# Reading a FliJ minibinder one side chain at a time

A proline sits in a loop between two helices of FliJ, a bacterial flagellar protein and the target here. Its ring and the exposed backbone around it adjoin a strip of leucines and isoleucines, bordered by charged side chains and a tyrosine. The binder, a 79-residue miniprotein, lays two helices against this surface.

Target sequence: MKTRYSPLVKLKKSTMDKSERQVQQKNADLNNAKKALESSYNSLDDISQPTSGNINNLLASRSLLSSQRDLIEHNKSWVSYANKQLEAAKLQFKKDMIEFEKFKYLEVQEIKKYQKELKVKETKDLDEIALMTFGKDYK

Starting binder sequence: MSKREKLEAELKQYEELAEDFRADIKELEEADAANKALDGTPGAAPPAMVRSVKYAIKQLKHNLKLAEGVIKELEKQLQ

The predicted pose of the binder on its target:
């Protein structure tokens, strides 16, 4: 059954579904950032020590350690950003869900009102038929 | 370039590298101390991060020790 609210309920449902998919996407993004960060921590453990004080070996070791530190800091920033994006998406989804629920409630109330009005009309129609039937009985 | 000049240039190169290692170690030791201060709180660093910082300090100290050994040898040759 359609009410005056039904087109808006459908629109609000679609908006809510879109924002829910955004939450799912941002959660996946956060998980990917966390995996990259964990991987960058673990890869630092694999860096081998120089065995001699050769200047080129020491410079290479410093460069590699510095690059891994930079990667760790990059991934920390990525996790922080992804977390903020997820929280923003959650807030938008909550807002859209509340809007959908408001209009769904109004739709339900309109349907209940119409059903009550139909029942009243049916009762009146049945009473009118009974009066016509019994009032015309033969004498 | 004389042998002495070559040794002096080499010594300077190692001294600069040793100072770089000391600066790197200081930065990481400050990070480690900050992690320790937050331990047990909601802002605490993950265990893997704490381990990686300690590992990097250990590696840099190893590198510094190697550089310091070379510096001492070069200084003996320049006496």
């Amino acid at each position: 059954m359609k009410t005056r609210y039904s087109p808006l309920v459908k629109l609000k449902k679609s908006t809510m579904d879109k924002s829910e998919r955004q939450v799912q996407q941002k959660n996946a993004d956060l998980n990917n950032a966390k995996k990259a960060l964990e991987s960058s921590y673990n890869s630092l453990d694999d860096i081998s020590q120089p065995t001699s004080g050769n200047i080129n070996n020491l410079l290479a070791s410093r460069s590699l350690l510095s690059s891994q530190r930079d990667l760790i800091e990059h991934n920390k920033s990525w996790v922080s950003y992804a977390n903020k994006q997820l929280e923003a998406a959650k807030l938008q989804f909550k807002k859209d869900m509340i809007e959908f629920e408001k209009f769904k409630y109004l739709e339900v109330q309109e349907i209940k009102k119409y059903q009550k009005e139909l029942k009243v009309k049916e009762t009146k129609d049945l009473d009118e038929i009974a009066l016509m039937t019994f009032g015309k009985d033969y004498k | 370039m004389s042998k002495r000049e070559k040794l002096e240039a080499e010594l300077k190169q190692y001294e600069e590298l040793a100072e770089d290692f000391r600066a790197d170690i200081k930065e990481l030791e400050e990070a480690d101390a900050a992690n320790k201060a937050l331990d047990g709180t909601p802002g605490a660093a993950p265990p893997a991060m704490v381990r990686s910082v300690k590992y990097a300090i250990k590696q840099l100290k190893h590198n510094l020790k190697l550089a310091e050994g070379v510096i001492k040898e070069l200084e003996k040759q320049l006496q």

All structures and binding effects here are model predictions, so experiments might show something different. Each variant makes one mutation in the incumbent, the best design so far, and is compared with it.

## Tyr14Ser

What happens when Tyr14, in the binder's first helix, shrinks to serine?

The variant is predicted to bind more weakly. The tyrosine lies against the target's Gly53, Ile55 and Leu58 and hydrogen-bonds to the backbone of Gly53 and Ile55. With serine, the binder cannot be placed reliably, so its contacts are unknown. Loss of the ring's broad packing surface is a plausible cause.

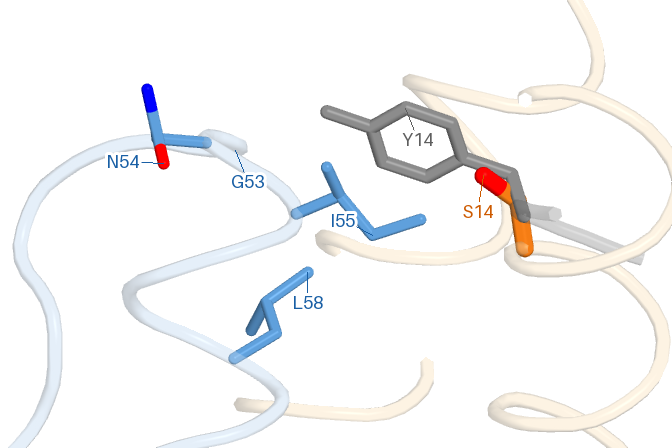
Tyr14Ser beside the target's Gly53, Asn54, Ile55 and Leu58, with the old side chain gray, the new one orange and target residues blue. In every panel, a dashed line is a polar contact in that particular model; the text follows the consensus of the predictions, so the two can differ.

## His62Tyr

How does a larger ring fare at position 62, in the binder's second helix?

Computed binding is about unchanged. Like histidine, tyrosine rests on the target's Gln49 and Pro50 and hydrogen-bonds to the Pro50 backbone, which probably explains the tie. Elsewhere, binder Gln59 loses its bond to the target's Ile47 backbone and binder Leu66 leaves target Ser52, at no evident cost.

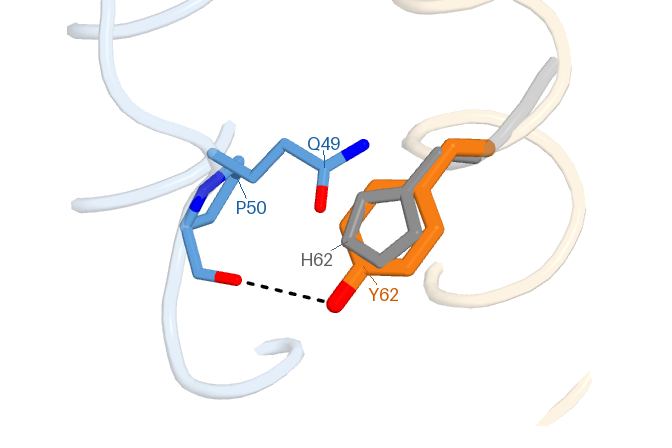
His62Tyr with the target's Gln49 and Pro50.

## His62Asn

And if the same histidine becomes a small amide?

The mutation is predicted to be harmless. Asparagine only grazes the target's Gln49 and Pro50, and the backbone hydrogen bond disappears, as does a salt bridge from binder Asp24 to target Arg69. The starting design can apparently spare these interactions.

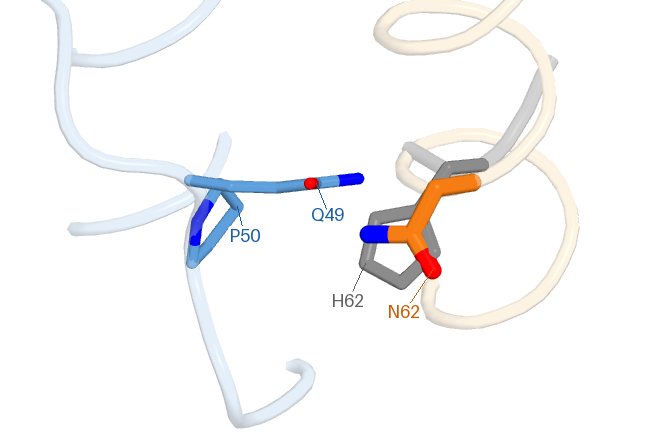
His62Asn next to Gln49 and Pro50 of the target.

## Leu66His

What does histidine do in place of Leu66, one turn farther along the binder's second helix?

Computed binding drops sharply. Leucine nestles among the target's Pro50, Ser52 and Leu58, where the loop meets a helix. The variant yields no trustworthy model of the complex, but a flat, polar ring is likely a poor fit for this largely nonpolar corner.

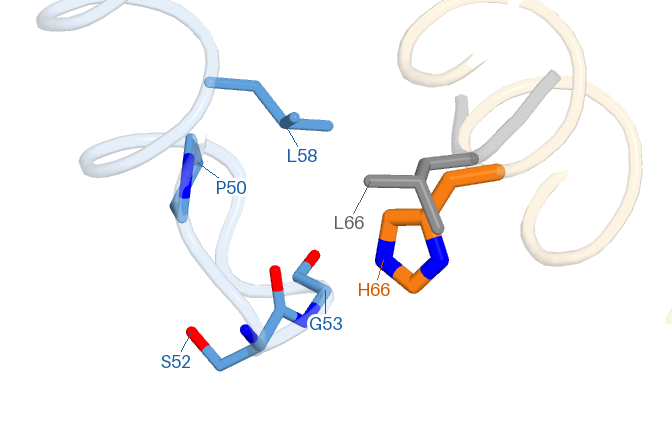
Leu66His among the target's Pro50, Ser52, Gly53 and Leu58.

## Leu60Ala

Does trimming the binder's Leu60 to alanine make a difference?

The variant is predicted to bind about as tightly as the incumbent. Leucine touches the target's Leu65, whereas alanine makes no lasting contact with FliJ. The loss may be tolerated because binder Gln59 also covers Leu65.

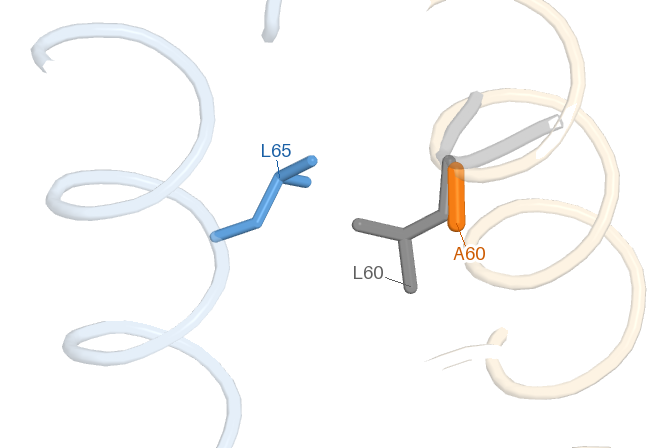
Leu60Ala opposite the target's Leu65.

## His62Gln

How does glutamine, the longer amide, compare with the binder's His62?

It leaves computed binding where it was. Glutamine just brushes the target's Gln49, giving up histidine's packing and hydrogen bond at Pro50. Binder Gln13 also leaves target Ile55, and binder Tyr55 and Gln59 both lose their bonds to the target's Ile47 backbone. In this background, position 62 seems undemanding.

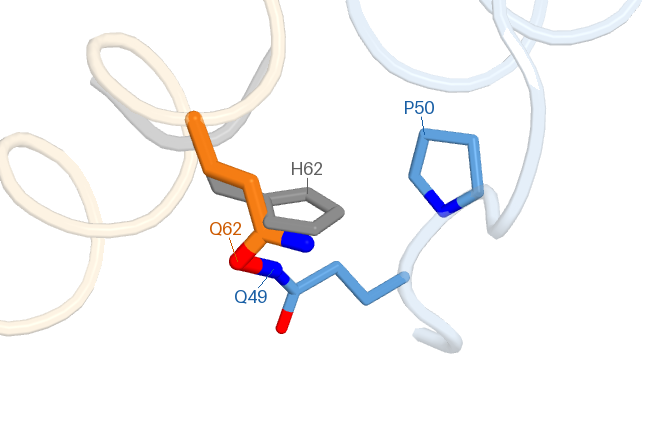
His62Gln alongside the target's Gln49 and Pro50.

## Tyr14Ile

What follows when the binder's Tyr14 becomes isoleucine?

The result is an equally good predicted binder. Isoleucine keeps the contact with the target's Ile55, but loses those with Gly53 and Leu58 and the backbone hydrogen bonds. Set beside the serine variant, this suggests that nonpolar bulk against Ile55 matters more than the bonds do.

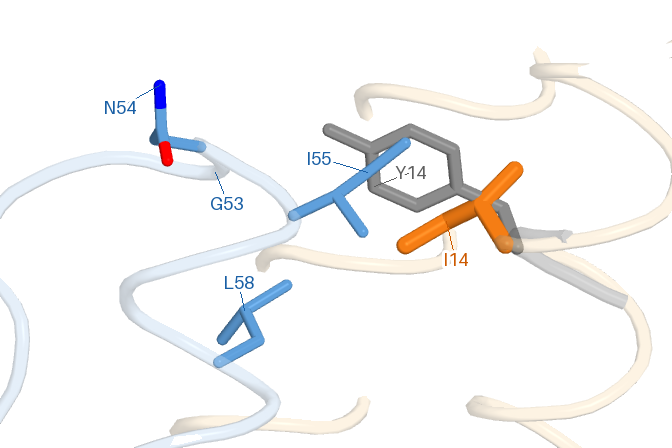
Tyr14Ile near the target's Gly53, Asn54, Ile55 and Leu58.

## Val70Leu

What is the effect of an extra carbon at the binder's position 70, late in the second helix?

The mutation is predicted to be harmful. Valine sits against the target's Gly53, and since glycine has no side chain, this is a close approach to the loop backbone. The longer leucine may crowd the loop, though its complex is too uncertain to confirm that.

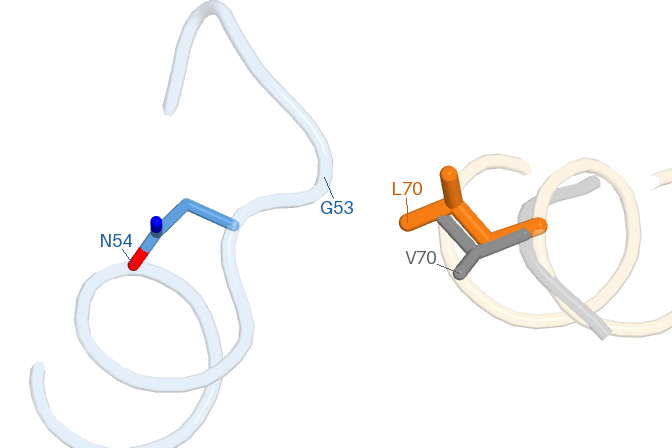
Val70Leu by the target's Gly53 and Asn54.

## Leu17Val

How does the binder respond when Leu17, in its first helix, is shortened to valine?

Predicted binding holds steady. Leucine contacts the target's Leu58, while valine meets the target's Ile55 and Leu59 instead. This hydrophobic patch seems broad enough to offer alternative partners.

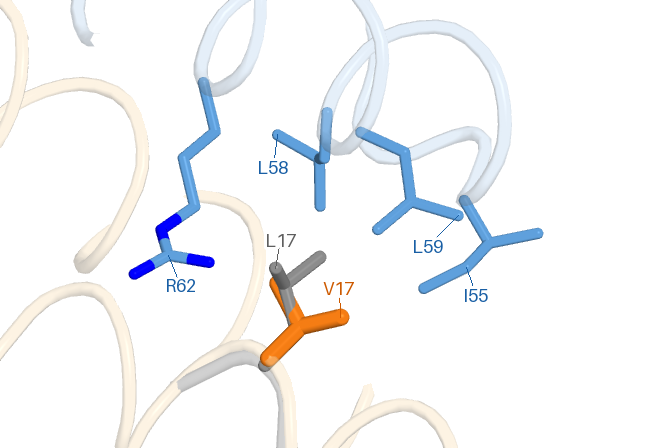
Leu17Val facing the target's Ile55, Leu58, Leu59 and Arg62.

## Ala56Trp

What comes of replacing Ala56, in the binder's second helix, with the largest side chain?

The variant is neither a better nor a poorer predicted binder. Alanine hardly reaches the target's Leu44, whereas tryptophan spreads over Leu44, Leu65, Gln68, Arg69 and Ile72. The contacts do not explain why so much added surface brings no gain. The starting design remains the incumbent.

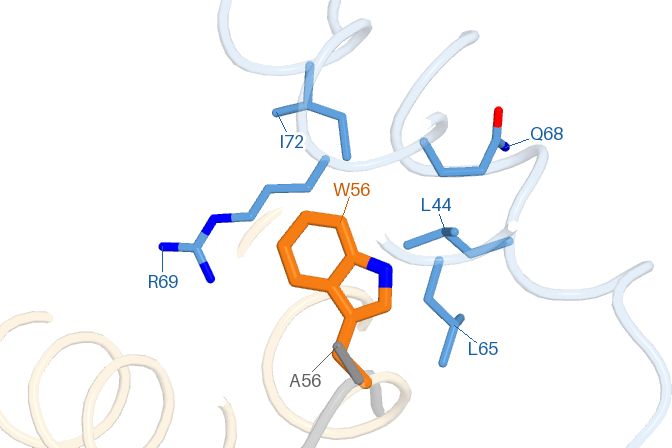
Ala56Trp with the target's Leu44, Leu65, Gln68, Arg69 and Ile72.

## Gln59Leu

What if Gln59, midway along the binder's second helix, becomes leucine?

This variant is predicted to bind more tightly and becomes the incumbent. Glutamine hydrogen-bonds to the target's Gln49 and Ile47 backbone, and lies against Gln49 and Leu65. Leucine gives up the bonds and packs against Ile47 and Gln49.

Nearby, binder Ser52, Ala56 and Leu66 gain contacts with target Leu44, Leu65 and Gly53, respectively, while the salt bridge from binder Asp24 to target Arg69 is lost. An amide must shed water to enter an interface, and its new bonds may only repay that cost. Leucine avoids the expense and may let the helix seat more snugly.

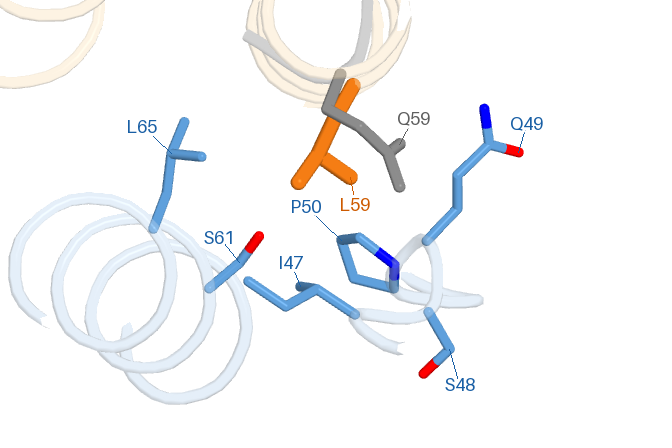
Gln59Leu amid the target's Ile47, Ser48, Gln49, Pro50, Ser61 and Leu65.

## Glu30Ala

Does it matter if Glu30, in the binder's first helix, loses its charge and becomes alanine?

Computed binding stays level with that of the new incumbent. Neither side chain has a steady partner on the target, so there is probably little at the interface for this mutation to alter.

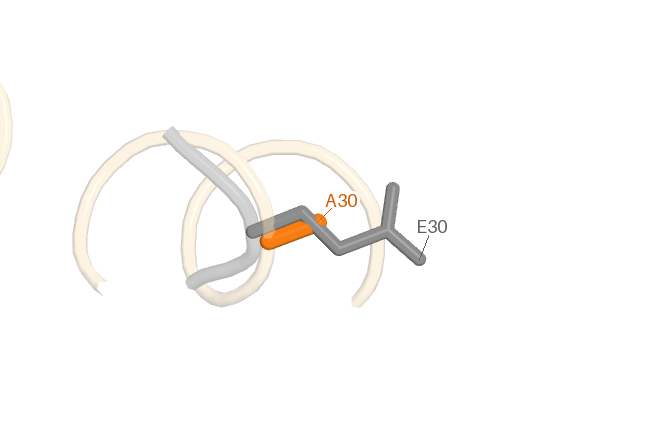
Glu30Ala, with no target residue near enough to be drawn.

## His62Asn with Leu59 in place

How does His62Asn fare now that the binder carries Leu59?

This time computed binding goes down. Asparagine touches the target's Gln49 but lacks histidine's packing and backbone bond at Pro50. Binder Leu66 also slips off target Gly53, while a salt bridge forms between binder Glu27 and target Arg69.

The same mutation is neutral in the starting design. Perhaps histidine's hold on the loop counts for more once the hydrogen bonds of binder Gln59 are gone. Tolerance in one background need not transfer to another.

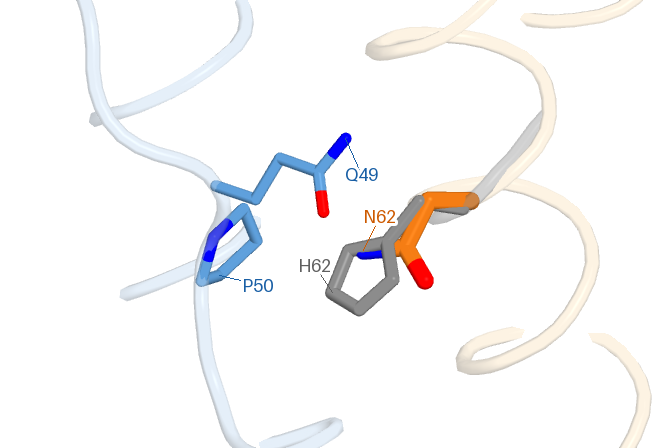
His62Asn shown with Gln49 and Pro50 of FliJ.

## Lys58Ala

What is the consequence of cutting Lys58, in the binder's second helix, back to alanine?

The change is predicted to be neutral. Lysine only skims the target's Gln49 and alanine has no stable contact, so little is lost directly. Elsewhere, binder Glu27 pairs with target Arg69 and binder Ser52 bonds to the target's Tyr41 backbone, while binder Ala48 and Ala56 part from target Tyr41 and Leu65. These shifts may roughly cancel.

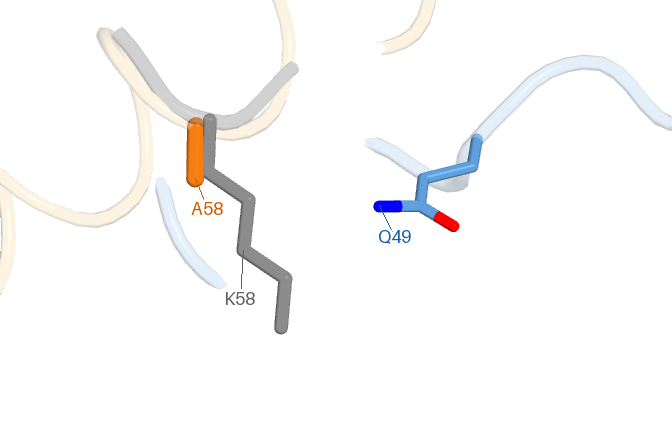
Lys58Ala near the target's Gln49.

## Tyr55Phe

What happens when the binder's Tyr55, also in the second helix, loses its hydroxyl?

Predicted affinity is much the same. Phenylalanine keeps the ring's contacts with the target's Leu44 and Asp45, and leans on Ile47 where tyrosine hydrogen-bonds to its backbone. Binder Ser52 loses touch with target Tyr41 and Leu44, and binder Leu59 with target Ile47. The hydroxyl appears dispensable.

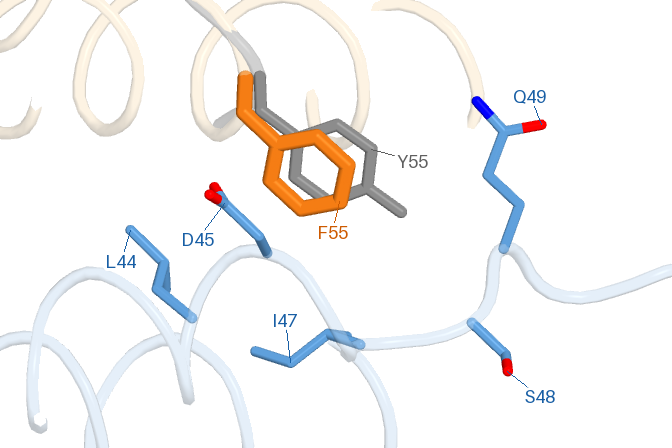
Tyr55Phe beside the target's Leu44, Asp45, Ile47, Ser48 and Gln49.

## Leu59Met

How does methionine compare with leucine at the binder's position 59?

It gives a poorer predicted binder, so leucine stays. Methionine retains the contacts with the target's Ile47 and Gln49 and also reaches Leu65, but binder Ala56 and Leu66 lose target Leu65 and Gly53. Both of those contacts arrive with Gln59Leu, which suggests that leucine's compact, branched shape matters as well as its nonpolar character.

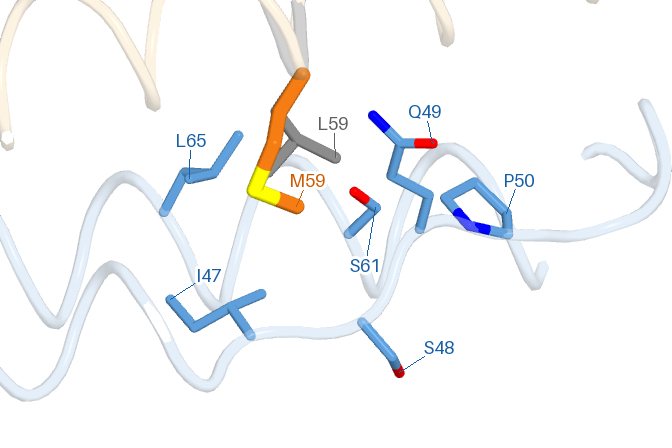
Leu59Met among the target's Ile47, Ser48, Gln49, Pro50, Ser61 and Leu65.

## Leu66Ile

What results from swapping the binder's Leu66 for its isomer?

The variant is predicted to bind far more weakly. Leucine touches the target's Pro50, Ser52, Gly53 and Leu58, and isoleucine keeps only Leu58. Binder Leu17 and Ser52 also separate from target Leu59 and Leu44, although binder Glu27 gains a salt bridge to target Arg69.

Isoleucine branches closer to the backbone and probably cannot fill the space beside the loop. Taken with the histidine variant, this points to a site that selects for shape.

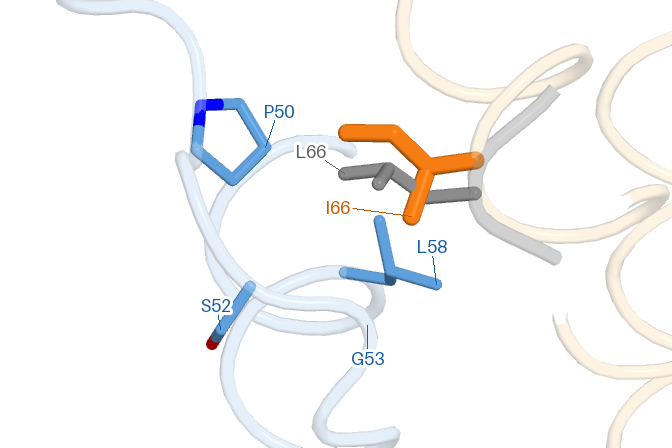
Leu66Ile with the target's Pro50, Ser52, Gly53 and Leu58.

## Tyr55Leu

And if the binder's Tyr55 trades its whole ring for a leucine side chain?

Computed binding hardly moves. Leucine holds on to the target's Leu44 but loses Asp45 and the bond to the Ile47 backbone. Binder Ser52, Ala56 and Leu59 also lose target Leu44, Leu65 and Ile47, respectively. Why these losses cost so little is unclear, though tyrosine, phenylalanine and leucine all cover Leu44, which may be enough.

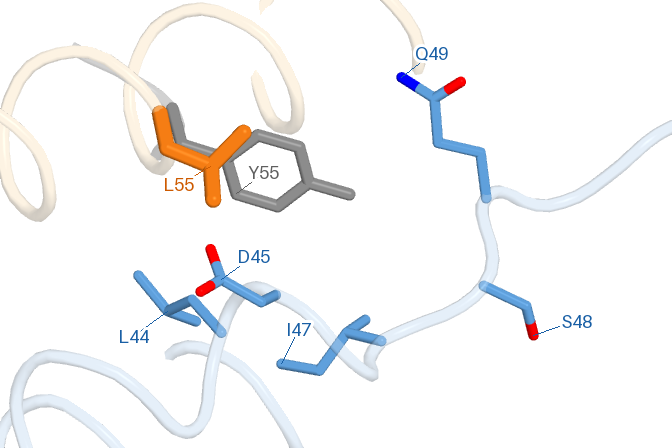
Tyr55Leu next to the target's Leu44, Asp45, Ile47, Ser48 and Gln49.

## Met49Glu

What does glutamate do in place of Met49, near the start of the binder's second helix?

Computed binding goes up, and the variant becomes the incumbent. Methionine rests against the target's Tyr41 and Lys76. Glutamate keeps both contacts, adding a hydrogen bond to Tyr41 and a salt bridge to Lys76. At this polar edge of the site, those gains appear to outweigh the nearby negative charge of target Glu73 and a lost contact between binder Ser52 and target Leu44.

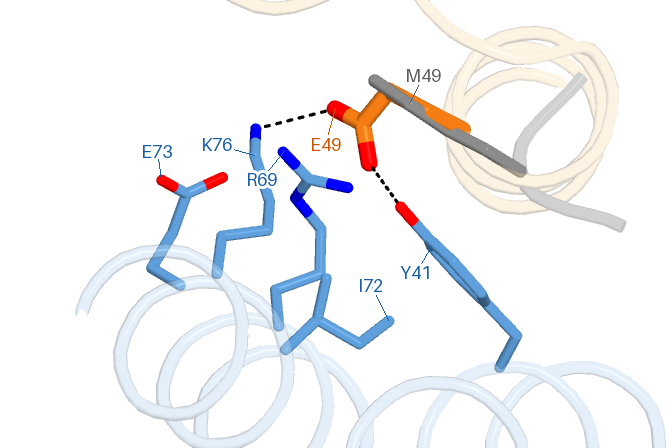
Met49Glu facing the target's Tyr41, Arg69, Ile72, Glu73 and Lys76.

## The design with Gln59Leu and Met49Glu

The best design of the series carries Gln59Leu and Met49Glu. It is a far better predicted binder than the starting design, and its interface is modelled with confidence.

Final binder sequence: MSKREKLEAELKQYEELAEDFRADIKELEEADAANKALDGTPGAAPPAEVRSVKYAIKLLKHNLKLAEGVIKELEKQLQ

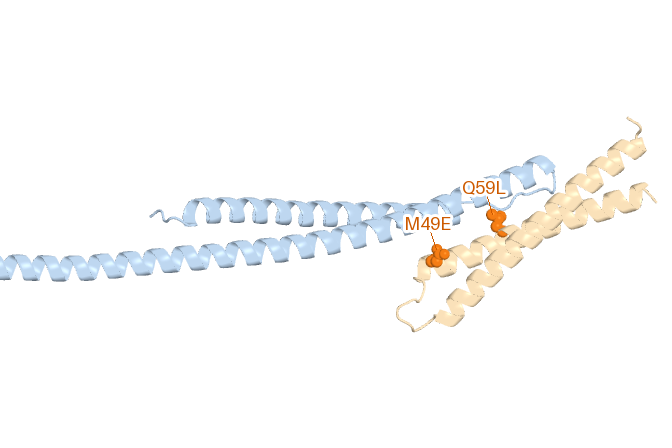
The whole final complex, with FliJ pale blue, the binder pale orange and the side chains from Gln59Leu and Met49Glu as orange spheres.

## What FliJ wants from a binder

The predictions favor closely fitted nonpolar side chains along the target's loop from Ile47 to Gly53. Binder position 66 is the most sensitive tested and calls for leucine, with histidine and isoleucine both very costly. Position 59 prefers leucine to glutamine or methionine, and position 70 prefers valine to leucine. Position 14 appears to need bulk against target Ile55, which tyrosine or isoleucine supplies and serine does not.

Around this core, the predictions favor glutamate at binder position 49, paired with target Tyr41 and Lys76, and histidine over asparagine at 62 once Leu59 is present. In the final model, binder Asp20 and Asp24 form salt bridges to target Arg62, while binder Phe21 and Asn63 flank target Leu58, but no variant tests them.

Binder positions 17, 30, 55, 56, 58 and 60 accept the substitutions tried, without predicted gain. The changes to avoid are those that disturb the fit against the target's loop, even when the new side chain looks like a close relative of the old.